Student: The target is a single-stranded DNA-binding protein from Cyanobacteriota: MSNAILNTWTVRGNLATDVAITTVALDNGRQTKVADATLYVRGLRDRNGSFAMNLNIWEGSAAWRSLSFLKKGSPIICIGSAEPSPYISQADGMPKAGLTMDVIDVDVKSWLDDRYPSQRAAYNIVA

The starting nanobody, numbered sequentially, is: EVQLQASGGGFVQPGGSLRLSCAASGSISRVYKVGWFRQAPGKEREFVSAIRISSGSTSYYADSVKGRFTISRDNSKNTVYLQMNSLRAEDTATYYCAPTMSVGLAGDIGYWGQGTQVTVSS

A model of the two together, with the target as the first chain:
Amino acid sequence: MSNAILNTWTVRGNLATDVAITTVALDNGRQTKVADATLYVRGLRDRNGSFAMNLNIWEGSAAWRSLSFLKKGSPIICIGSAEPSPYISQADGMPKAGLTMDVIDVDVKSWLDDRYPSQRAAYNIVA
Amino acid sequence: EVQLQASGGGFVQPGGSLRLSCAASGSISRVYKVGWFRQAPGKEREFVSAIRISSGSTSYYADSVKGRFTISRDNSKNTVYLQMNSLRAEDTATYYCAPTMSVGLAGDIGYWGQGTQVTVSS
């Protein structure tokens, strides 16, 4: 067996939506849950240059343990595997290029530099 | 661009079977995931099943249909199928297929097009 392709993305953004949780059954009959949300990703210097990424967070992932921190507006860093996910927009009926990440982990504290501990007190007051 | 069209509905007795088709207008290989959804009069839309096209061909089912419905694809015919067995009265609904980014209904799931009616009745 070959592990030929690495597809790992790390992105920072703000959640555009609350998390929506759905229970599903897999082919083997086992139940699991998936949480979905939309992340707005933007450049550090251009707030108008953002794009949307759909996040799929599966039960059992490291990211699942952080669900209580994932609310509309939450600033997060996501790591996972991403791919194009084209769809037809409900809003205007037009085809759209989408991006979807299967999330491995999310971190709110990972953008705090441990060399600057005094910034932890302002963690929940993200500018 | 890819538009999906559901077909294959009909009338069937409880315990019966039907096979729905979801035919793509473009190449289905460019779609990430195809989902089946249903809506009965006076009820909200409900996830039924989905299949990931882009890799792995992983299939997902709502608890209400697991073990009775099977989703599959035929790349040569550019079509996804939903095999519905052991049908019950509560499966009566208009069924829609659509490209989707998730198994749930979070966010913009897209245009659903025309559905196909399934009626399960004695």

Tutor: Every structure here is predicted, and every verdict on binding comes from scoring those models rather than from measurement.

Student: What does V31I in the binder's CDR1 do?

Tutor: Predicted binding is weaker. V31 grazes the target's P86, whereas isoleucine finds no lasting contact. Binder Y111 picks up target G93, but binder P99 and V103 lose their packing on target Y87 and V24, so the effect seems to spread beyond the edited site.

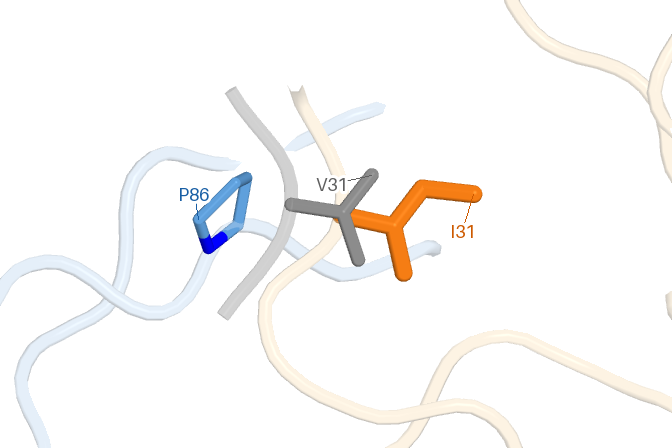
V31I is shown near target P86, with the old side chain gray, the new one orange and target residues blue. Only one of the repeated predictions is pictured each time, with dashes for its possible hydrogen bonds; the description keeps to bonds found in a majority of the models.

Student: And G104L, in CDR3?

Tutor: That is computed to be unfavorable. The glycine lies lightly against target T22 and D36. Leucine reaches target A20, but binder P99 loses Y87, perhaps because the added bulk shifts the loop.

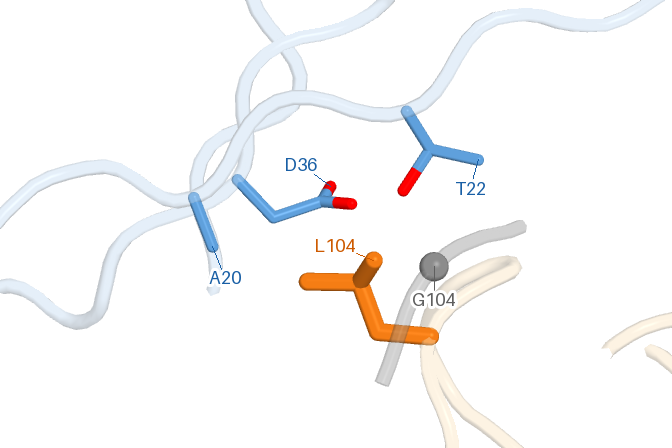
G104L is shown with target A20, T22 and D36.

Student: What about R30H in CDR1 with S102D in CDR3?

Tutor: A large predicted loss, and the mutant has no reliable pose. R30 only brushes target P86, while S102 packs on target D36. An aspartate there could repel D36, though the two edits cannot be judged separately.

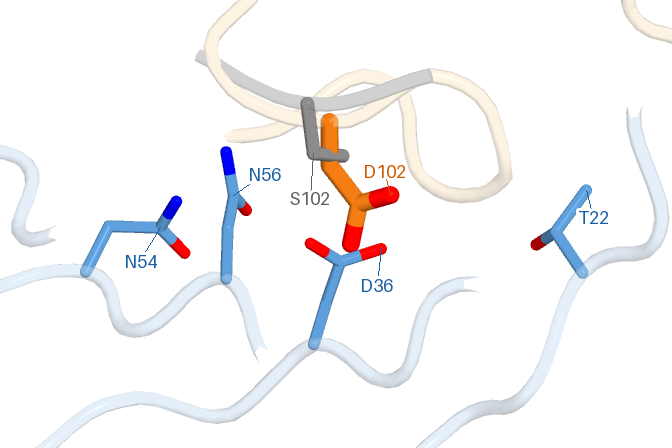
S102D is overlaid on the earlier design's pose, with target T22, D36, N54 and N56.

Student: How does G104K with Y111V, both in CDR3, fare?

Tutor: It is far inferior by the score, and its placement is too uncertain to read contacts from. Lysine might crowd the glycine's spot by target D36, and valine offers target I88 less surface than tyrosine does. Either could matter.

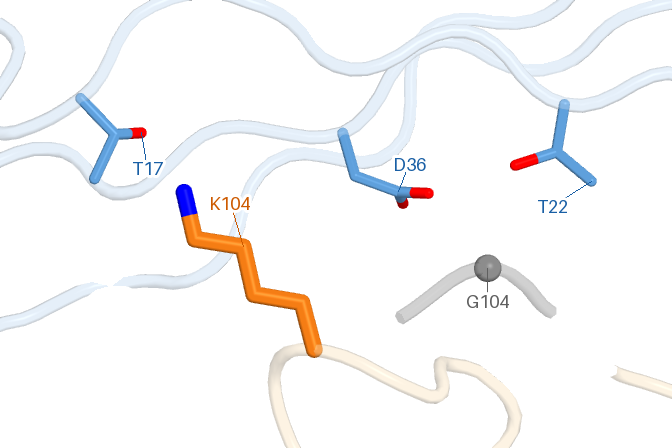
G104K is overlaid on the earlier design's pose, with target T17, T22 and D36.

Student: Suppose we combine V31L in CDR1 with V103L in CDR3.

Tutor: The modelled interface improves, and this mutant becomes the incumbent. L31 skims target P86 much as valine does. V103 packs on target V24 and V34, while L103 touches them more lightly and extends to T22 and D36. Leucine plausibly suits that nonpolar patch, but the contacts neither explain the gain well nor show which edit earns it.

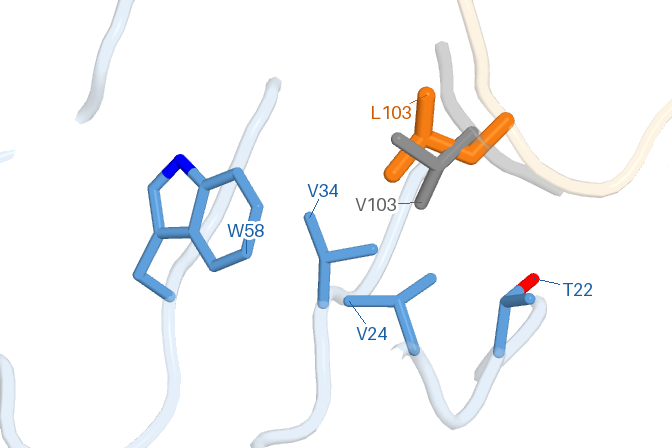
V103L is shown with target T22, V24, V34 and W58.

Student: What happens with Y111K?

Tutor: It gives a predicted loss. In the incumbent, this CDR3 tyrosine lies against target Q90, D92 and G93, and lysine keeps only G93. A broad ring probably covers that stretch better than a flexible chain, even one whose charge complements D92.

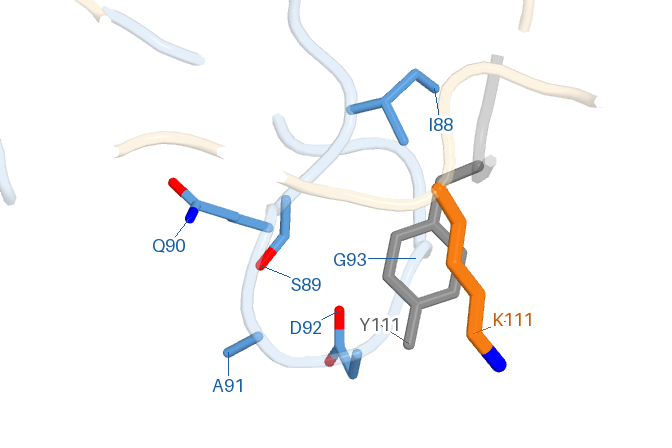
Y111K is shown with target I88, S89, Q90, A91, D92 and G93.

Student: And L103E?

Tutor: The modelled interface deteriorates. Glutamate packs on target V34 but gives up leucine's light contacts with T22, V24 and D36. A negative charge beside two valines and an aspartate is likely a poor match.

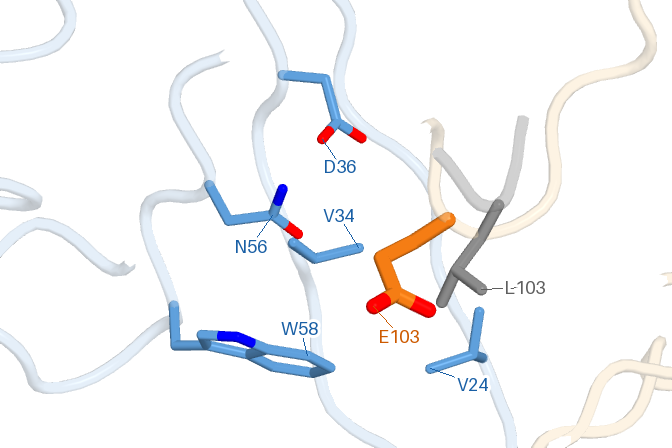
L103E is shown with target V24, V34, D36, N56 and W58.

Student: What does Y32R do in CDR1?

Tutor: Predicted binding is much weaker, and no dependable pose emerges. The tyrosine rests on target E83, S85 and T100. Arginine could in principle pair with E83, but the result suggests that the ring's shape matters more.

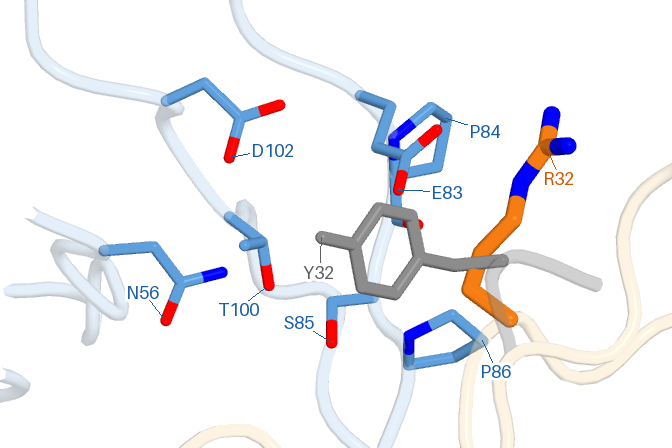
Y32R is shown with target N56, E83, P84, S85, P86, T100 and D102.

Student: How about R52S and S59T in CDR2?

Tutor: The pair is computed to be strongly unfavorable. R52 forms salt bridges with target E83 and D102, and serine holds neither. T59 turns a passing touch on target D27 into a hydrogen bond, and binder G104 and Y111 gain backbone bonds to target D36 and I88, while binder Y60 loses target V24. The missing salt bridges are the likeliest cause, though R52S is not tested alone.

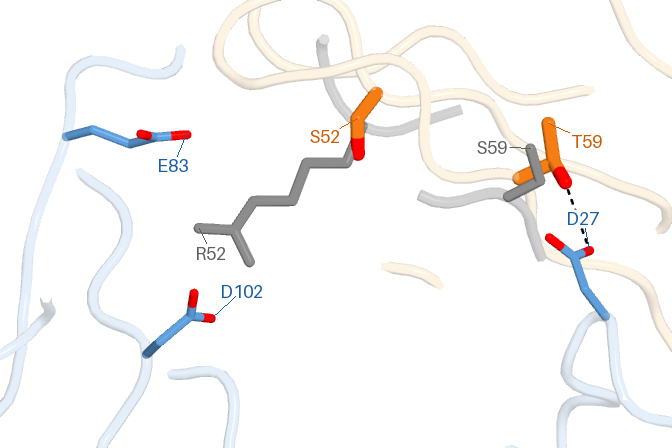
S59T and R52S are shown with target D27, E83 and D102.

Student: And M101R, in CDR3?

Tutor: Predicted binding is stronger, so this is the new incumbent, with both leucines carried along. Arginine keeps methionine's packing on target N54, S85 and Y87 and adds backbone hydrogen bonds to N54 and N56. Binder Y111 also settles on target I88. No salt bridge appears, so the benefit may come from a long, polar-tipped side chain seating the loop better.

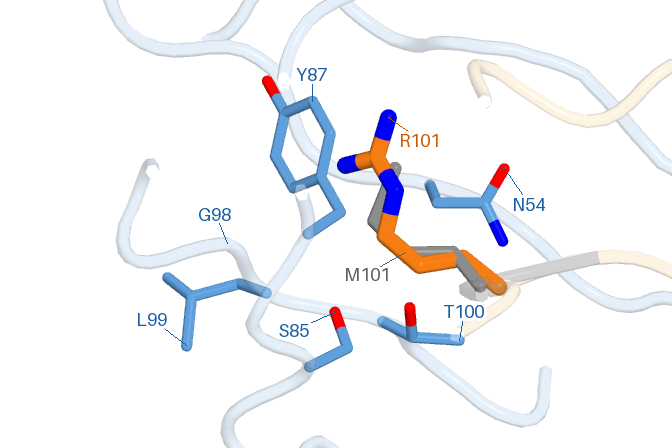
M101R is shown with target N54, S85, Y87, G98, L99 and T100.

Student: What comes of S55D in CDR2?

Tutor: The score is essentially unchanged, and the incumbent stays. Serine only just reaches target E83, and aspartate makes no persistent contact. Binder F47 loses target V24 without evident cost. Position 55 seems peripheral enough to tolerate an acid.

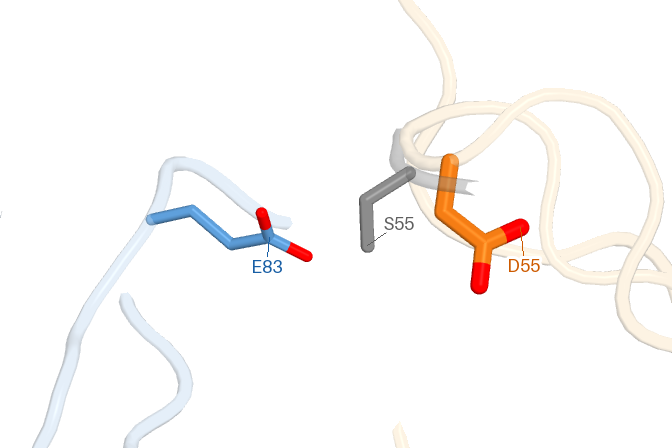
S55D is shown with target E83.

Student: What about S54L in CDR2 together with R101L?

Tutor: The modelled interface deteriorates sharply, leaving no trustworthy pose. Leucine cannot make S54's hydrogen bond to target E83, and at 101 it is shorter and less polar than the arginine beside target N54, S85 and Y87. Both changes could contribute.

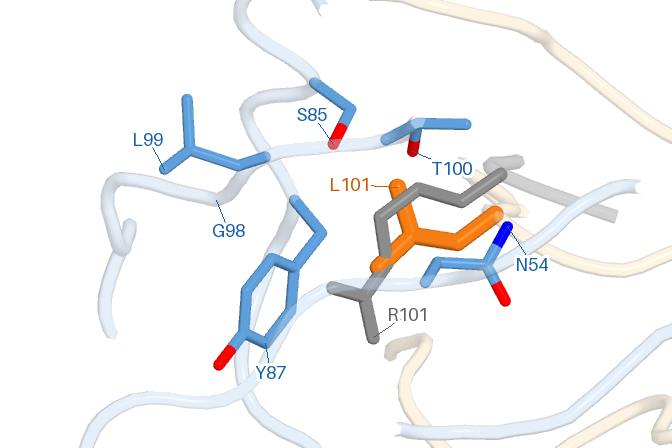
R101L is shown with target N54, S85, Y87, G98, L99 and T100.

Student: And Y32R paired with D108Y in CDR3?

Tutor: That mutant is far inferior by the score. R32 keeps tyrosine's packing and its hydrogen bond to target N56, and even adds salt bridges to target E83 and D102. However, Y108 loses the aspartate's packing on target Y87 and its bond to the Q90 backbone, and binder G110 loses its backbone pairing with target I88. Since Y32R also fares badly alone, D108Y cannot take all the blame. Extra salt bridges do not guarantee a predicted gain.

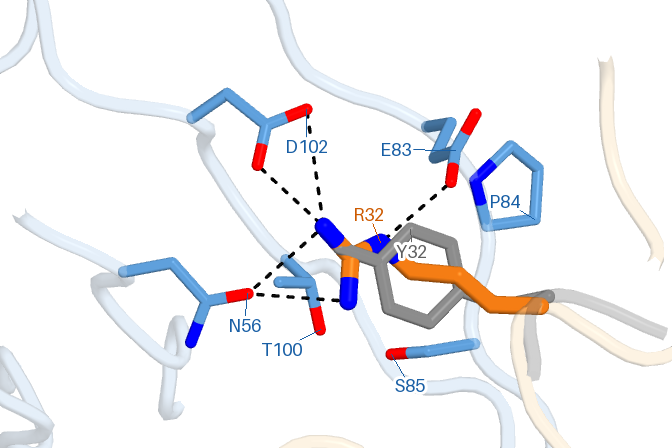
Y32R is shown with target N56, E83, P84, S85, T100 and D102.

Student: What does L31T do?

Tutor: It is computed to be unfavorable. Threonine loses leucine's faint contact with target P86, while binder D108 and Y111 stop packing on target Y87 and I88. As with isoleucine here, CDR3 contacts change, hinting at an indirect effect on how the loops sit.

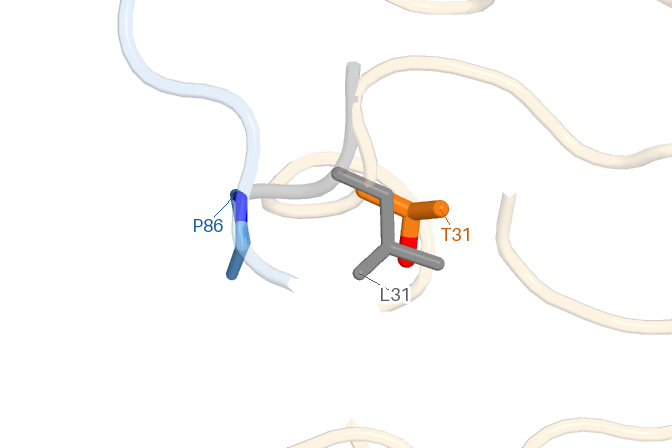
L31T is shown with target P86.

Student: And S54G in CDR2 with G110D in CDR3?

Tutor: A large predicted loss. Glycine has no hydroxyl to bond with target E83, and D110 loses the backbone pairing with target I88, which may depend on glycine's small size or flexibility. Binder Y32 also loses its bond to target N56, and L103 comes off target V24 and V34. The edits' shares are unresolved.

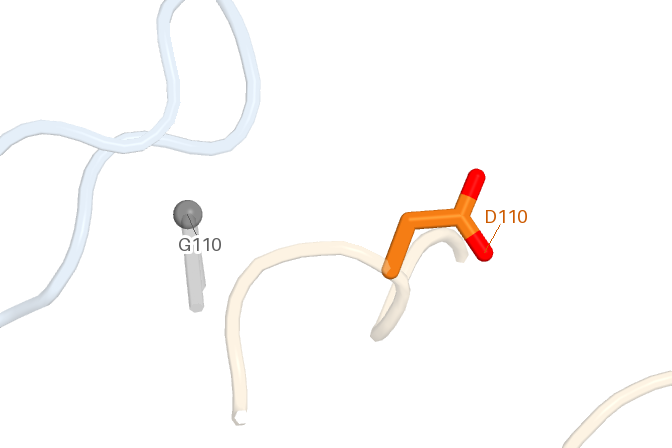
G110D is shown with the old binder overlaid on the new pose, and no target residue is near enough to draw.

Student: Which design comes out best overall?

Tutor: The one carrying V31L, M101R and V103L. It is far superior to the start by the score, although its modelled interface is only moderately confident: EVQLQASGGGFVQPGGSLRLSCAASGSISRLYKVGWFRQAPGKEREFVSAIRISSGSTSYYADSVKGRFTISRDNSKNTVYLQMNSLRAEDTATYYCAPTRSLGLAGDIGYWGQGTQVTVSS

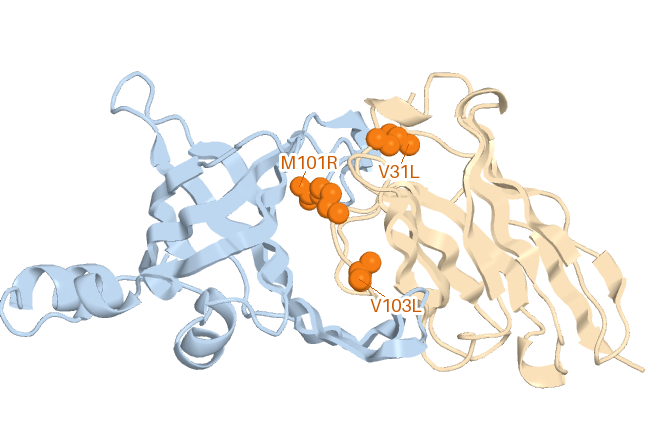
The whole final complex has the target in pale blue, the binder in pale orange and the side chains that differ from the start as orange spheres.

Student: So what does this target want from a binder?

Tutor: The predictions favor arginine at binder position 52 facing the acidic E83 and D102, with a serine hydroxyl at 54 and a tyrosine ring at 32 alongside. They favor arginine at 101 against target N54, S85 and Y87, a nonpolar residue at 103 over V24 and V34, and leucine at 31 near P86. Along the target's Y87 to Q90 stretch, they favor keeping binder D108, G110 and Y111.

The framework contributes too, though no edit tests it: binder Y60 packs on target V24, L26 and W58, Y61 pairs with the A25 backbone, and D63 bonds to Q31.

The predictions disfavor acids near target D36, bulk at binder 104, arginine at 32, lysine at 111, and isoleucine or threonine at 31. The preferences at 52, 54, 102, 108 and 110 are less certain, because they rest only on paired edits.